# Substitutions in a nanobody against UspA

The target is UspA from Marinomonas: MYQSIAMPVDLSHTDKLEKALKVTGDLAKLYSSKVYLLAVTASAPSSIAHNLKEFKERLDSYAKAQEGEFGVIFEAVVIPCADPAADMDKSLNHWLHENPVDLVVMASHVPSFKDHIFHSHGSFLASHTDKSILLVR

The starting nanobody, numbered sequentially along its chain, is: QVQLVESGGGMVQPGGSLRLSCAASGFTFSDYEMSWVRRAPGKGPEWVSYINKKGSLKLYADSVKGRFTISRDNAKNTLYLQMNSLKPEDTALYYCARDSQKKFGYDYWGQGTQVTVSS

Structure prediction before any mutation:
Amino acid sequence: MYQSIAMPVDLSHTDKLEKALKVTGDLAKLYSSKVYLLAVTASAPSSIAHNLKEFKERLDSYAKAQEGEFGVIFEAVVIPCADPAADMDKSLNHWLHENPVDLVVMASHVPSFKDHIFHSHGSFLASHTDKSILLVR
Amino acid sequence: QVQLVESGGGMVQPGGSLRLSCAASGFTFSDYEMSWVRRAPGKGPEWVSYINKKGSLKLYADSVKGRFTISRDNAKNTLYLQMNSLKPEDTALYYCARDSQKKFGYDYWGQGTQVTVSS
């Protein structure tokens, strides 16, 4: 049960991910799961210090830190898109459609997730009725 | 006015150590995540390390992991980077950068401090 777990993350709000990450880590230990940490980011550089390579490296470091803490595999997944503010739901849904995950864990208090994934009645849930979804408050 | 002032750079032999400091002013330092970013001659910026608001989460680029340690003192509004086992490829201008709260990115950085590792 739950051999693969996807957890969307926002590197700008890691303090709001702590509870969801604990839940994910505990479940992954219990079921010997692999965890995918999914982050959506802009595909083109827009500042002096930001590009996809730097974003991937920072997400990899985050995943490795969690792997060290929980003793299970955390894989970083960068999902590039042209406009994360407009297209986060579409980008996440596309990845989840293409990849066989058993459970999606969402931190419901992360601002970038609240308005784009769950604000409209069931749009994310309607797209993934074949998966278990756990909302962590 | 937001200001970030780096110091502690210099010339050092391979295998040596340096400690960089970044003095922050003009904002509530403890409300912001911070990073170190470096720029080697002729290259683009390279992220080095990150620390969250409380200092409880610290992240490192693979190239510096195990050699560099990021820390912060929120009471003194200061960010630090302890650099050990320095290599010639660590030669760069090192910037203290404030992570943006709106999107992944930096909204302010300092003038940088030069680190030169050569025999």

Every structure here, and every gain or loss in binding, is a computational estimate rather than a measurement.

## Leu57Val and Tyr106Ile

With valine in place of Leu57 and isoleucine in place of Tyr106, the nanobody's predicted binding is reduced. Leu57, in CDR2, rests against target Thr14 and Tyr62, and Tyr106, in CDR3, against target Ala49 and His50. The mutant cannot be placed reliably; its smaller side chains may fall short of these surfaces.

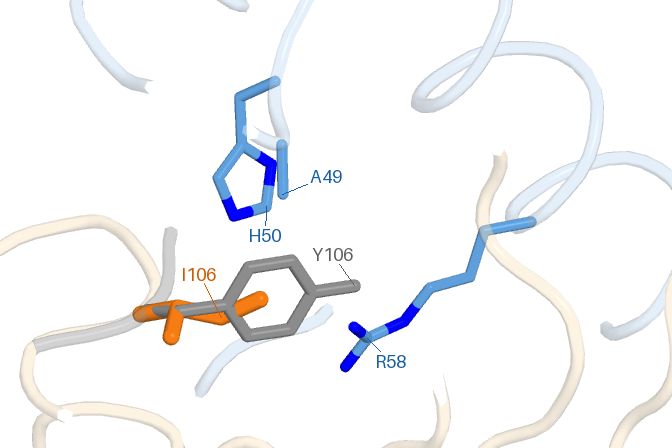
Isoleucine in place of Tyr106, overlaid on the starting pose near target Ala49, His50 and Arg58 (old side chain gray, new orange, target blue). Each close-up shows one of several predicted models, with close polar atoms joined by dashes; a bond that most other predictions lack is treated as absent in the text.

## Tyr50His and Leu59Phe

Histidine in place of Tyr50, with phenylalanine in place of Leu59, is predicted to weaken binding. In CDR2, Tyr50 hydrogen-bonds to target Thr14 and lies against target Arg58, while Leu59 meets target Ser61 and Tyr62. No dependable pose emerges, perhaps because the new rings fit poorly.

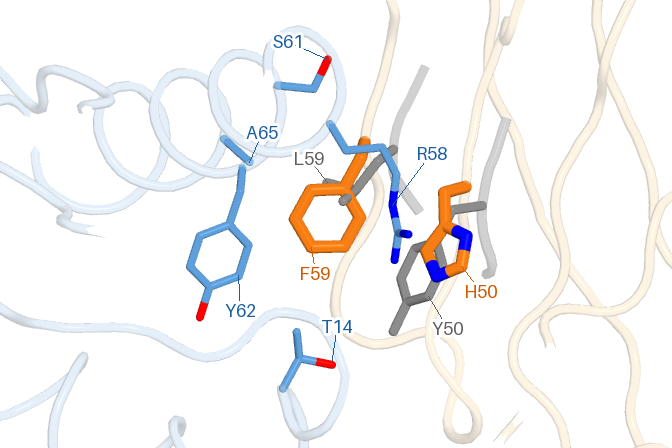
Histidine and phenylalanine in place of Tyr50 and Leu59, with target Thr14, Arg58, Ser61, Tyr62 and Ala65.

## Glu33Asn and Leu57Trp

Asparagine in place of Glu33 and tryptophan in place of Leu57 make the modelled interface deteriorate. Removing the CDR1 charge near target Asp15 should relieve repulsion, yet the pose becomes uncertain. Tryptophan may be too bulky for leucine's site.

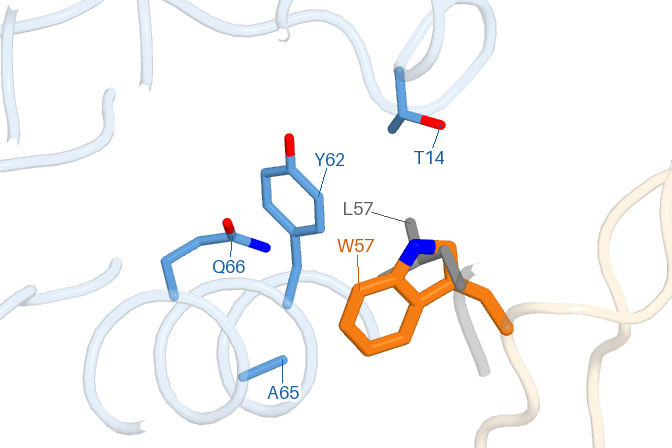
Tryptophan in place of Leu57, with target Thr14, Tyr62, Ala65 and Gln66.

## Ser35Gly and Ser100Ala

Glycine in place of Ser35 and alanine in place of Ser100 reduce predicted binding. These serines only graze target Arg58 and Ser12, respectively, so their contacts do not explain why the mutant lacks a reliable pose.

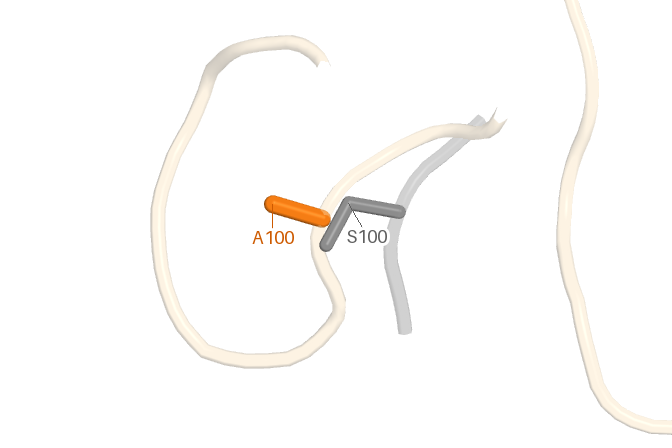
Alanine in place of Ser100, with no target residue near enough to draw.

## Lys54Ser and Tyr106Lys

With serine in place of Lys54 and lysine in place of Tyr106, the modelled interface improves greatly. Binder position 54 makes no steady contact before or after. Lys106 trades tyrosine's packing for a salt bridge to target Glu54. This pairing plausibly outweighs the nearby positive charge of target Arg58 and two lost contacts, Phe104 with target His50 and Trp109 with target Ile48. The mutant becomes the working design.

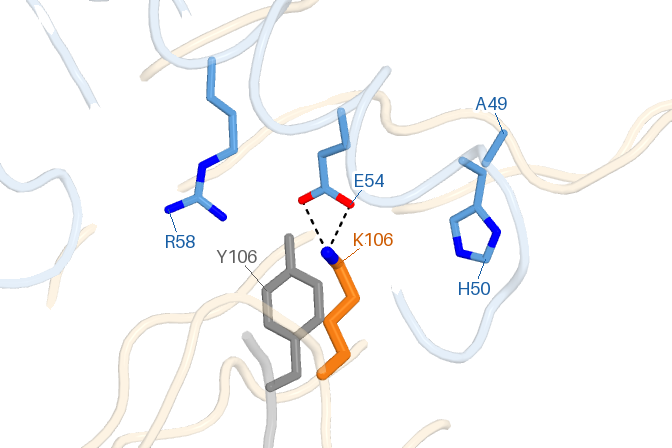
Lysine in place of Tyr106, with target Ala49, His50, Glu54 and Arg58.

## Tyr50His and Phe104Glu

Histidine in place of Tyr50, now with glutamate in place of Phe104, is predicted to weaken binding sharply. Phe104, in CDR3, nestles against target Glu54, Phe55 and Arg58. The mutant's pose is unresolved, but a carboxylate would probably sacrifice this packing and be costly to bury.

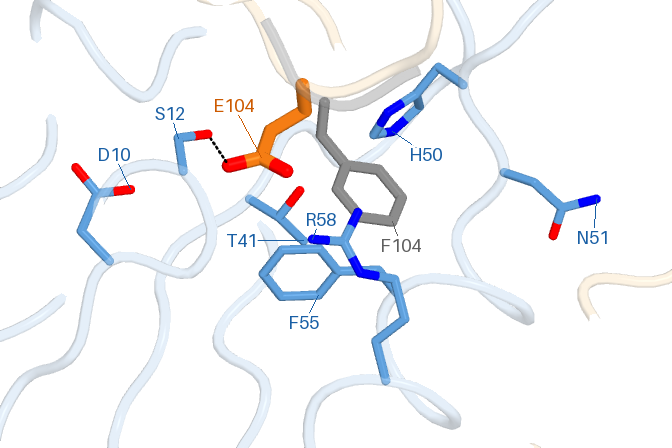
Glutamate in place of Phe104, with target Asp10, Ser12, Thr41, His50, Asn51, Phe55 and Arg58.

## Glu33Ser and Asp99Glu

With serine in place of Glu33 and glutamate in place of Asp99, predicted binding is improved. Position 33 gives up only glancing contacts. Glu99, in CDR3, keeps aspartate's salt bridge to target Arg58, although it approaches the like-charged target Glu54. Longer reach may suit the bridge, or removing the charge at 33 may help. Both substitutions are kept.

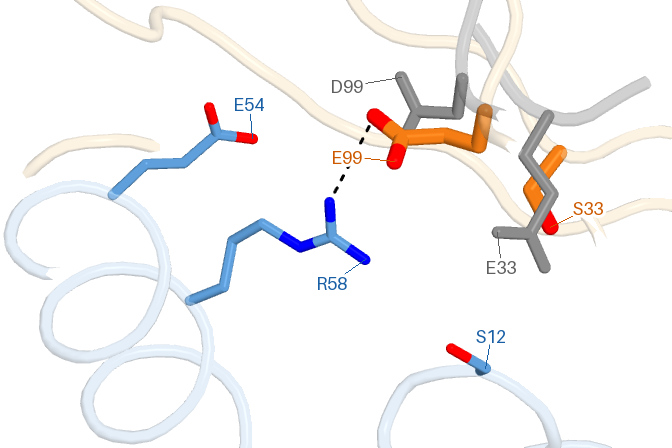
Serine and glutamate in place of Glu33 and Asp99, with target Ser12, Glu54 and Arg58.

## Leu57Tyr and Glu99Asp

Tyrosine in place of Leu57 and aspartate in place of Glu99 greatly reduce predicted binding. No trustworthy pose results. The ring may crowd target Thr14 and Tyr62, while the shorter acid may reach target Arg58 less comfortably.

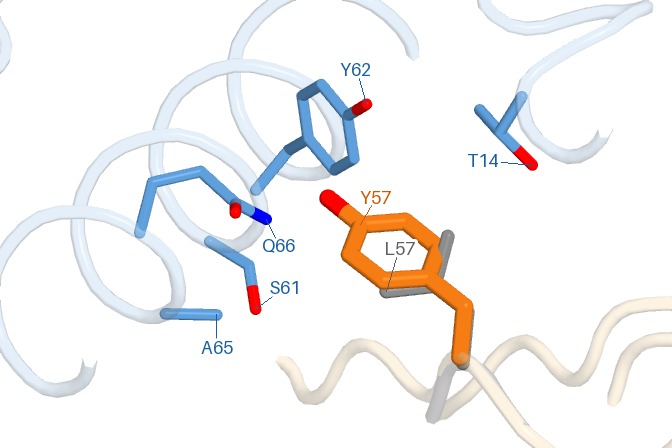
Tyrosine in place of Leu57, overlaid on the earlier pose, with target Thr14, Ser61, Tyr62, Ala65 and Gln66.

## Asn52Ser and Lys106Tyr

With serine in place of Asn52 and tyrosine in place of Lys106, the modelled interface deteriorates markedly. Position 52, in CDR2, loses only a faint contact with target Thr14. Tyr106 lies against target Ala49 and Glu54 and hydrogen-bonds to the latter, apparently a poor exchange for the salt bridge.

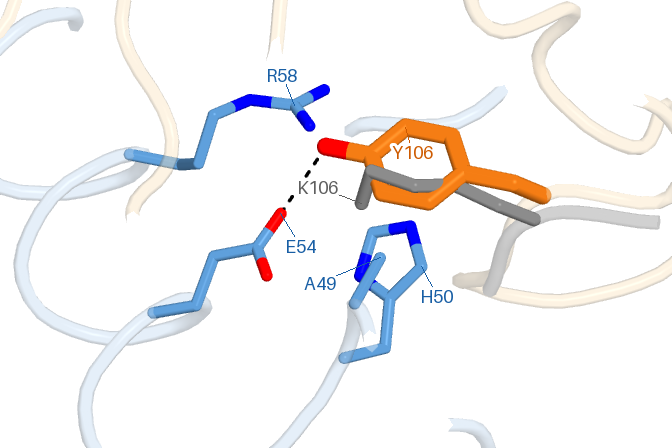
Tyrosine in place of Lys106, with target Ala49, His50, Glu54 and Arg58.

## Tyr50Val and Phe104Ile

Valine in place of Tyr50 and isoleucine in place of Phe104 are predicted to weaken binding severely. Both original rings contact target Arg58, and the mutant has no clear placement. Branched aliphatic groups probably cannot reproduce the broad faces that aromatic rings offer arginine.

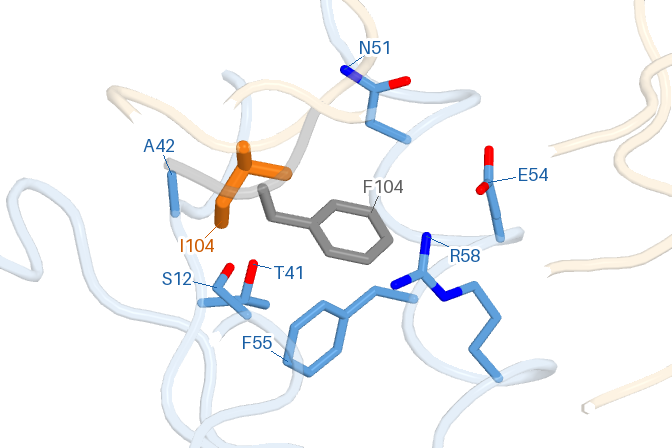
Isoleucine in place of Phe104, overlaid on the earlier pose, with target Ser12, Thr41, Ala42, Asn51, Glu54, Phe55 and Arg58.

## Phe29Ile and Gln101Asn

Isoleucine in place of Phe29, with asparagine in place of Gln101, is predicted to strengthen binding. Neither residue at CDR1 position 29 steadily touches the target. Where Gln101 brushes target His13, Asn101 makes a backbone hydrogen bond. Hydrogen bonds also appear from Tyr50 to target Thr14 and from Ser56 to target Glu18, suggesting that the loops settle differently. Both substitutions join the working design.

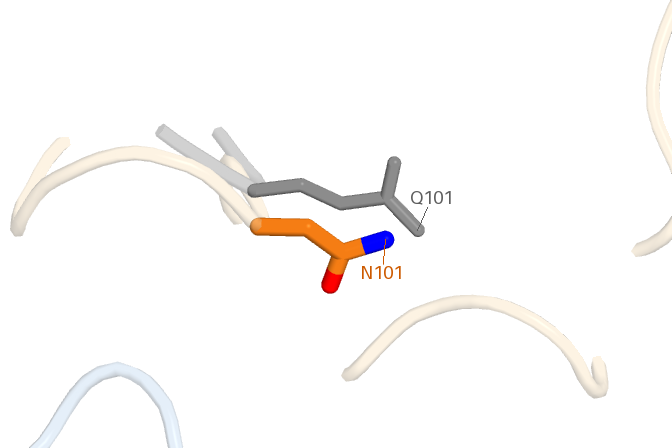
Asparagine in place of Gln101, with no target residue near enough to draw.

## Tyr50Pro and Ser56Tyr

With proline in place of Tyr50 and tyrosine in place of Ser56, predicted binding is much reduced. The substitutions replace the hydrogen-bond partners of target Thr14 and Glu18, and leave the pose uncertain. Proline may also distort the nanobody's strand.

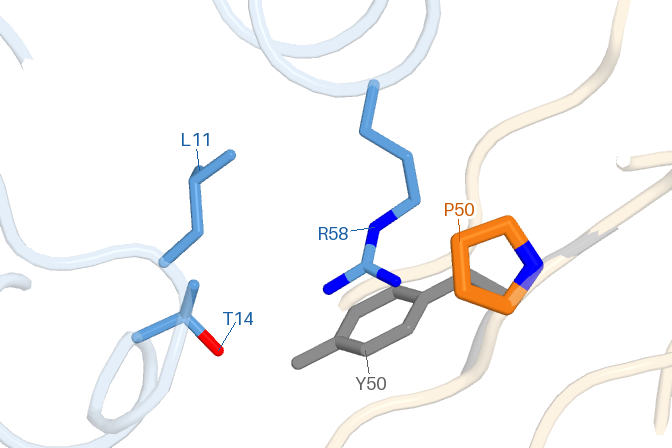
Proline in place of Tyr50, overlaid on the earlier pose, with target Leu11, Thr14 and Arg58.

## Asn52Ser and Leu59Asn

Serine in place of Asn52 and asparagine in place of Leu59 make the modelled interface deteriorate sharply. In the working design, Asn52 now touches and hydrogen-bonds to target Asp15. Serine may be too short for that, and asparagine too polar for leucine's site beside target Tyr62, though no reliable pose confirms either.

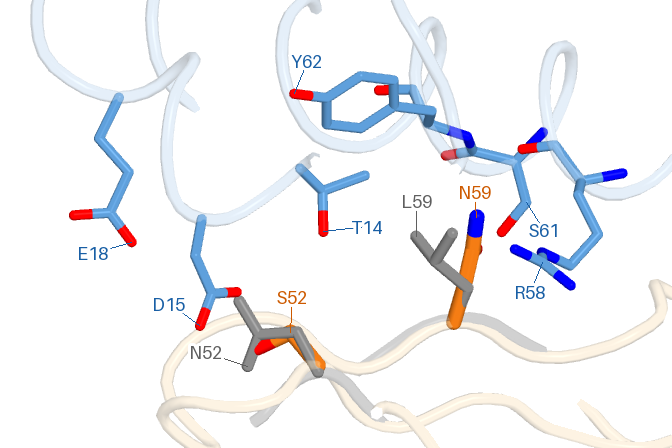
Serine and asparagine in place of Asn52 and Leu59, overlaid on the earlier pose, with target Thr14, Asp15, Glu18, Arg58, Ser61 and Tyr62.

## Lys103Tyr and Lys106Tyr

Tyrosine in place of both Lys103 and Lys106 is predicted to weaken binding greatly. Either residue at 103 merely skims target Ser12. Tyr106 again offers target Glu54 packing and a hydrogen bond instead of a salt bridge, reinforcing the inference that charge matters here.

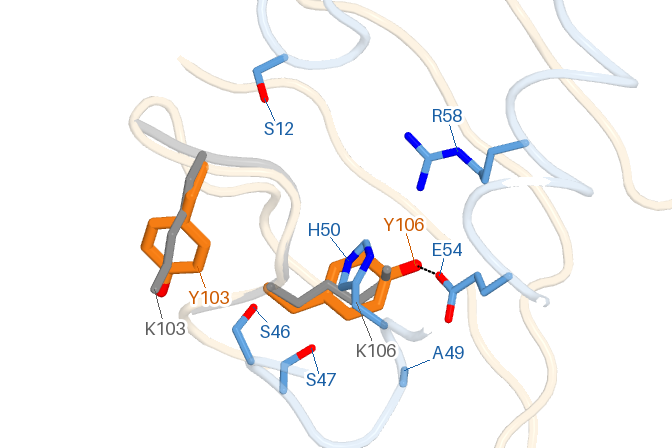
Tyrosines in place of Lys103 and Lys106, with target Ser12, Ser46, Ser47, Ala49, His50, Glu54 and Arg58.

## Lys103Tyr and Lys106Pro

With tyrosine in place of Lys103 and proline in place of Lys106, predicted binding is strongly reduced. No convincing pose forms. Proline cannot make the salt bridge to target Glu54 and may reshape CDR3.

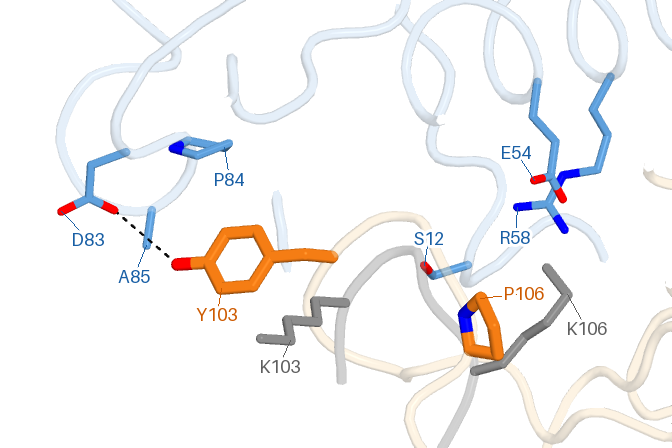
Tyrosine and proline in place of Lys103 and Lys106, with target Ser12, Glu54, Arg58, Asp83, Pro84 and Ala85.

## Ser35Thr and Leu57Asn

Threonine in place of Ser35 and asparagine in place of Leu57 sharply reduce predicted binding. Ser35, in CDR1, only brushes target Glu54 and Arg58, so losing leucine's nonpolar contact with target Thr14 and Tyr62 seems the likelier cause, although the pose is undetermined.

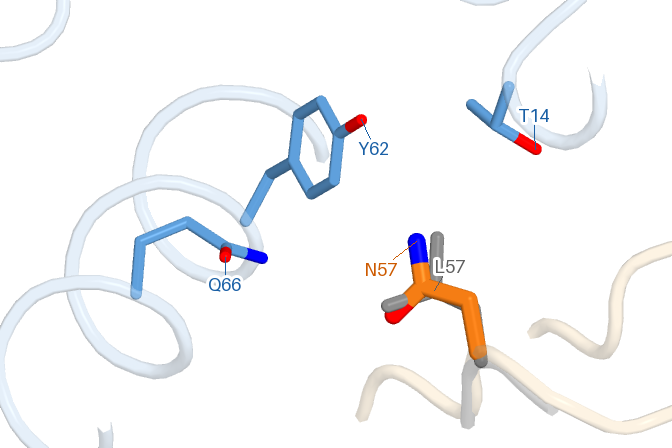
Asparagine in place of Leu57, overlaid on the earlier pose, with target Thr14, Tyr62 and Gln66.

## What UspA wants from a binder

The best design, predicted to bind far better than the start, carries Ile29, Ser33, Ser54, Glu99, Asn101 and Lys106: QVQLVESGGGMVQPGGSLRLSCAASGFTISDYSMSWVRRAPGKGPEWVSYINKSGSLKLYADSVKGRFTISRDNAKNTLYLQMNSLKPEDTALYYCARESNKKFGKDYWGQGTQVTVSS

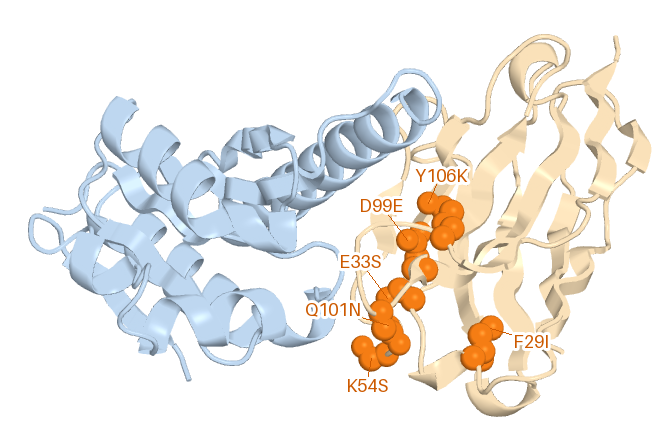
The final complex, with the target pale blue, the nanobody pale orange and substituted side chains as orange spheres.

In this confidently modelled interface, the predictions favor complementary charges in CDR3: lysine at 106 for target Glu54 and glutamate at 99 for target Arg58. They favor aromatic Tyr50 and Phe104 around that arginine, which framework Trp47 also contacts, and leucines at 57 and 59 against target Tyr62. Small polar residues Asn52, Ser56 and Asn101 add hydrogen bonds to target Asp15, Glu18 and His13, the last involving backbone.

The predictions disfavor mutants that neutralize 106, replace the rings at 50 or 104, change the size or polarity of the two leucines, or put proline at 50 or 106. Because substitutions come in pairs, each single-position preference remains an inference.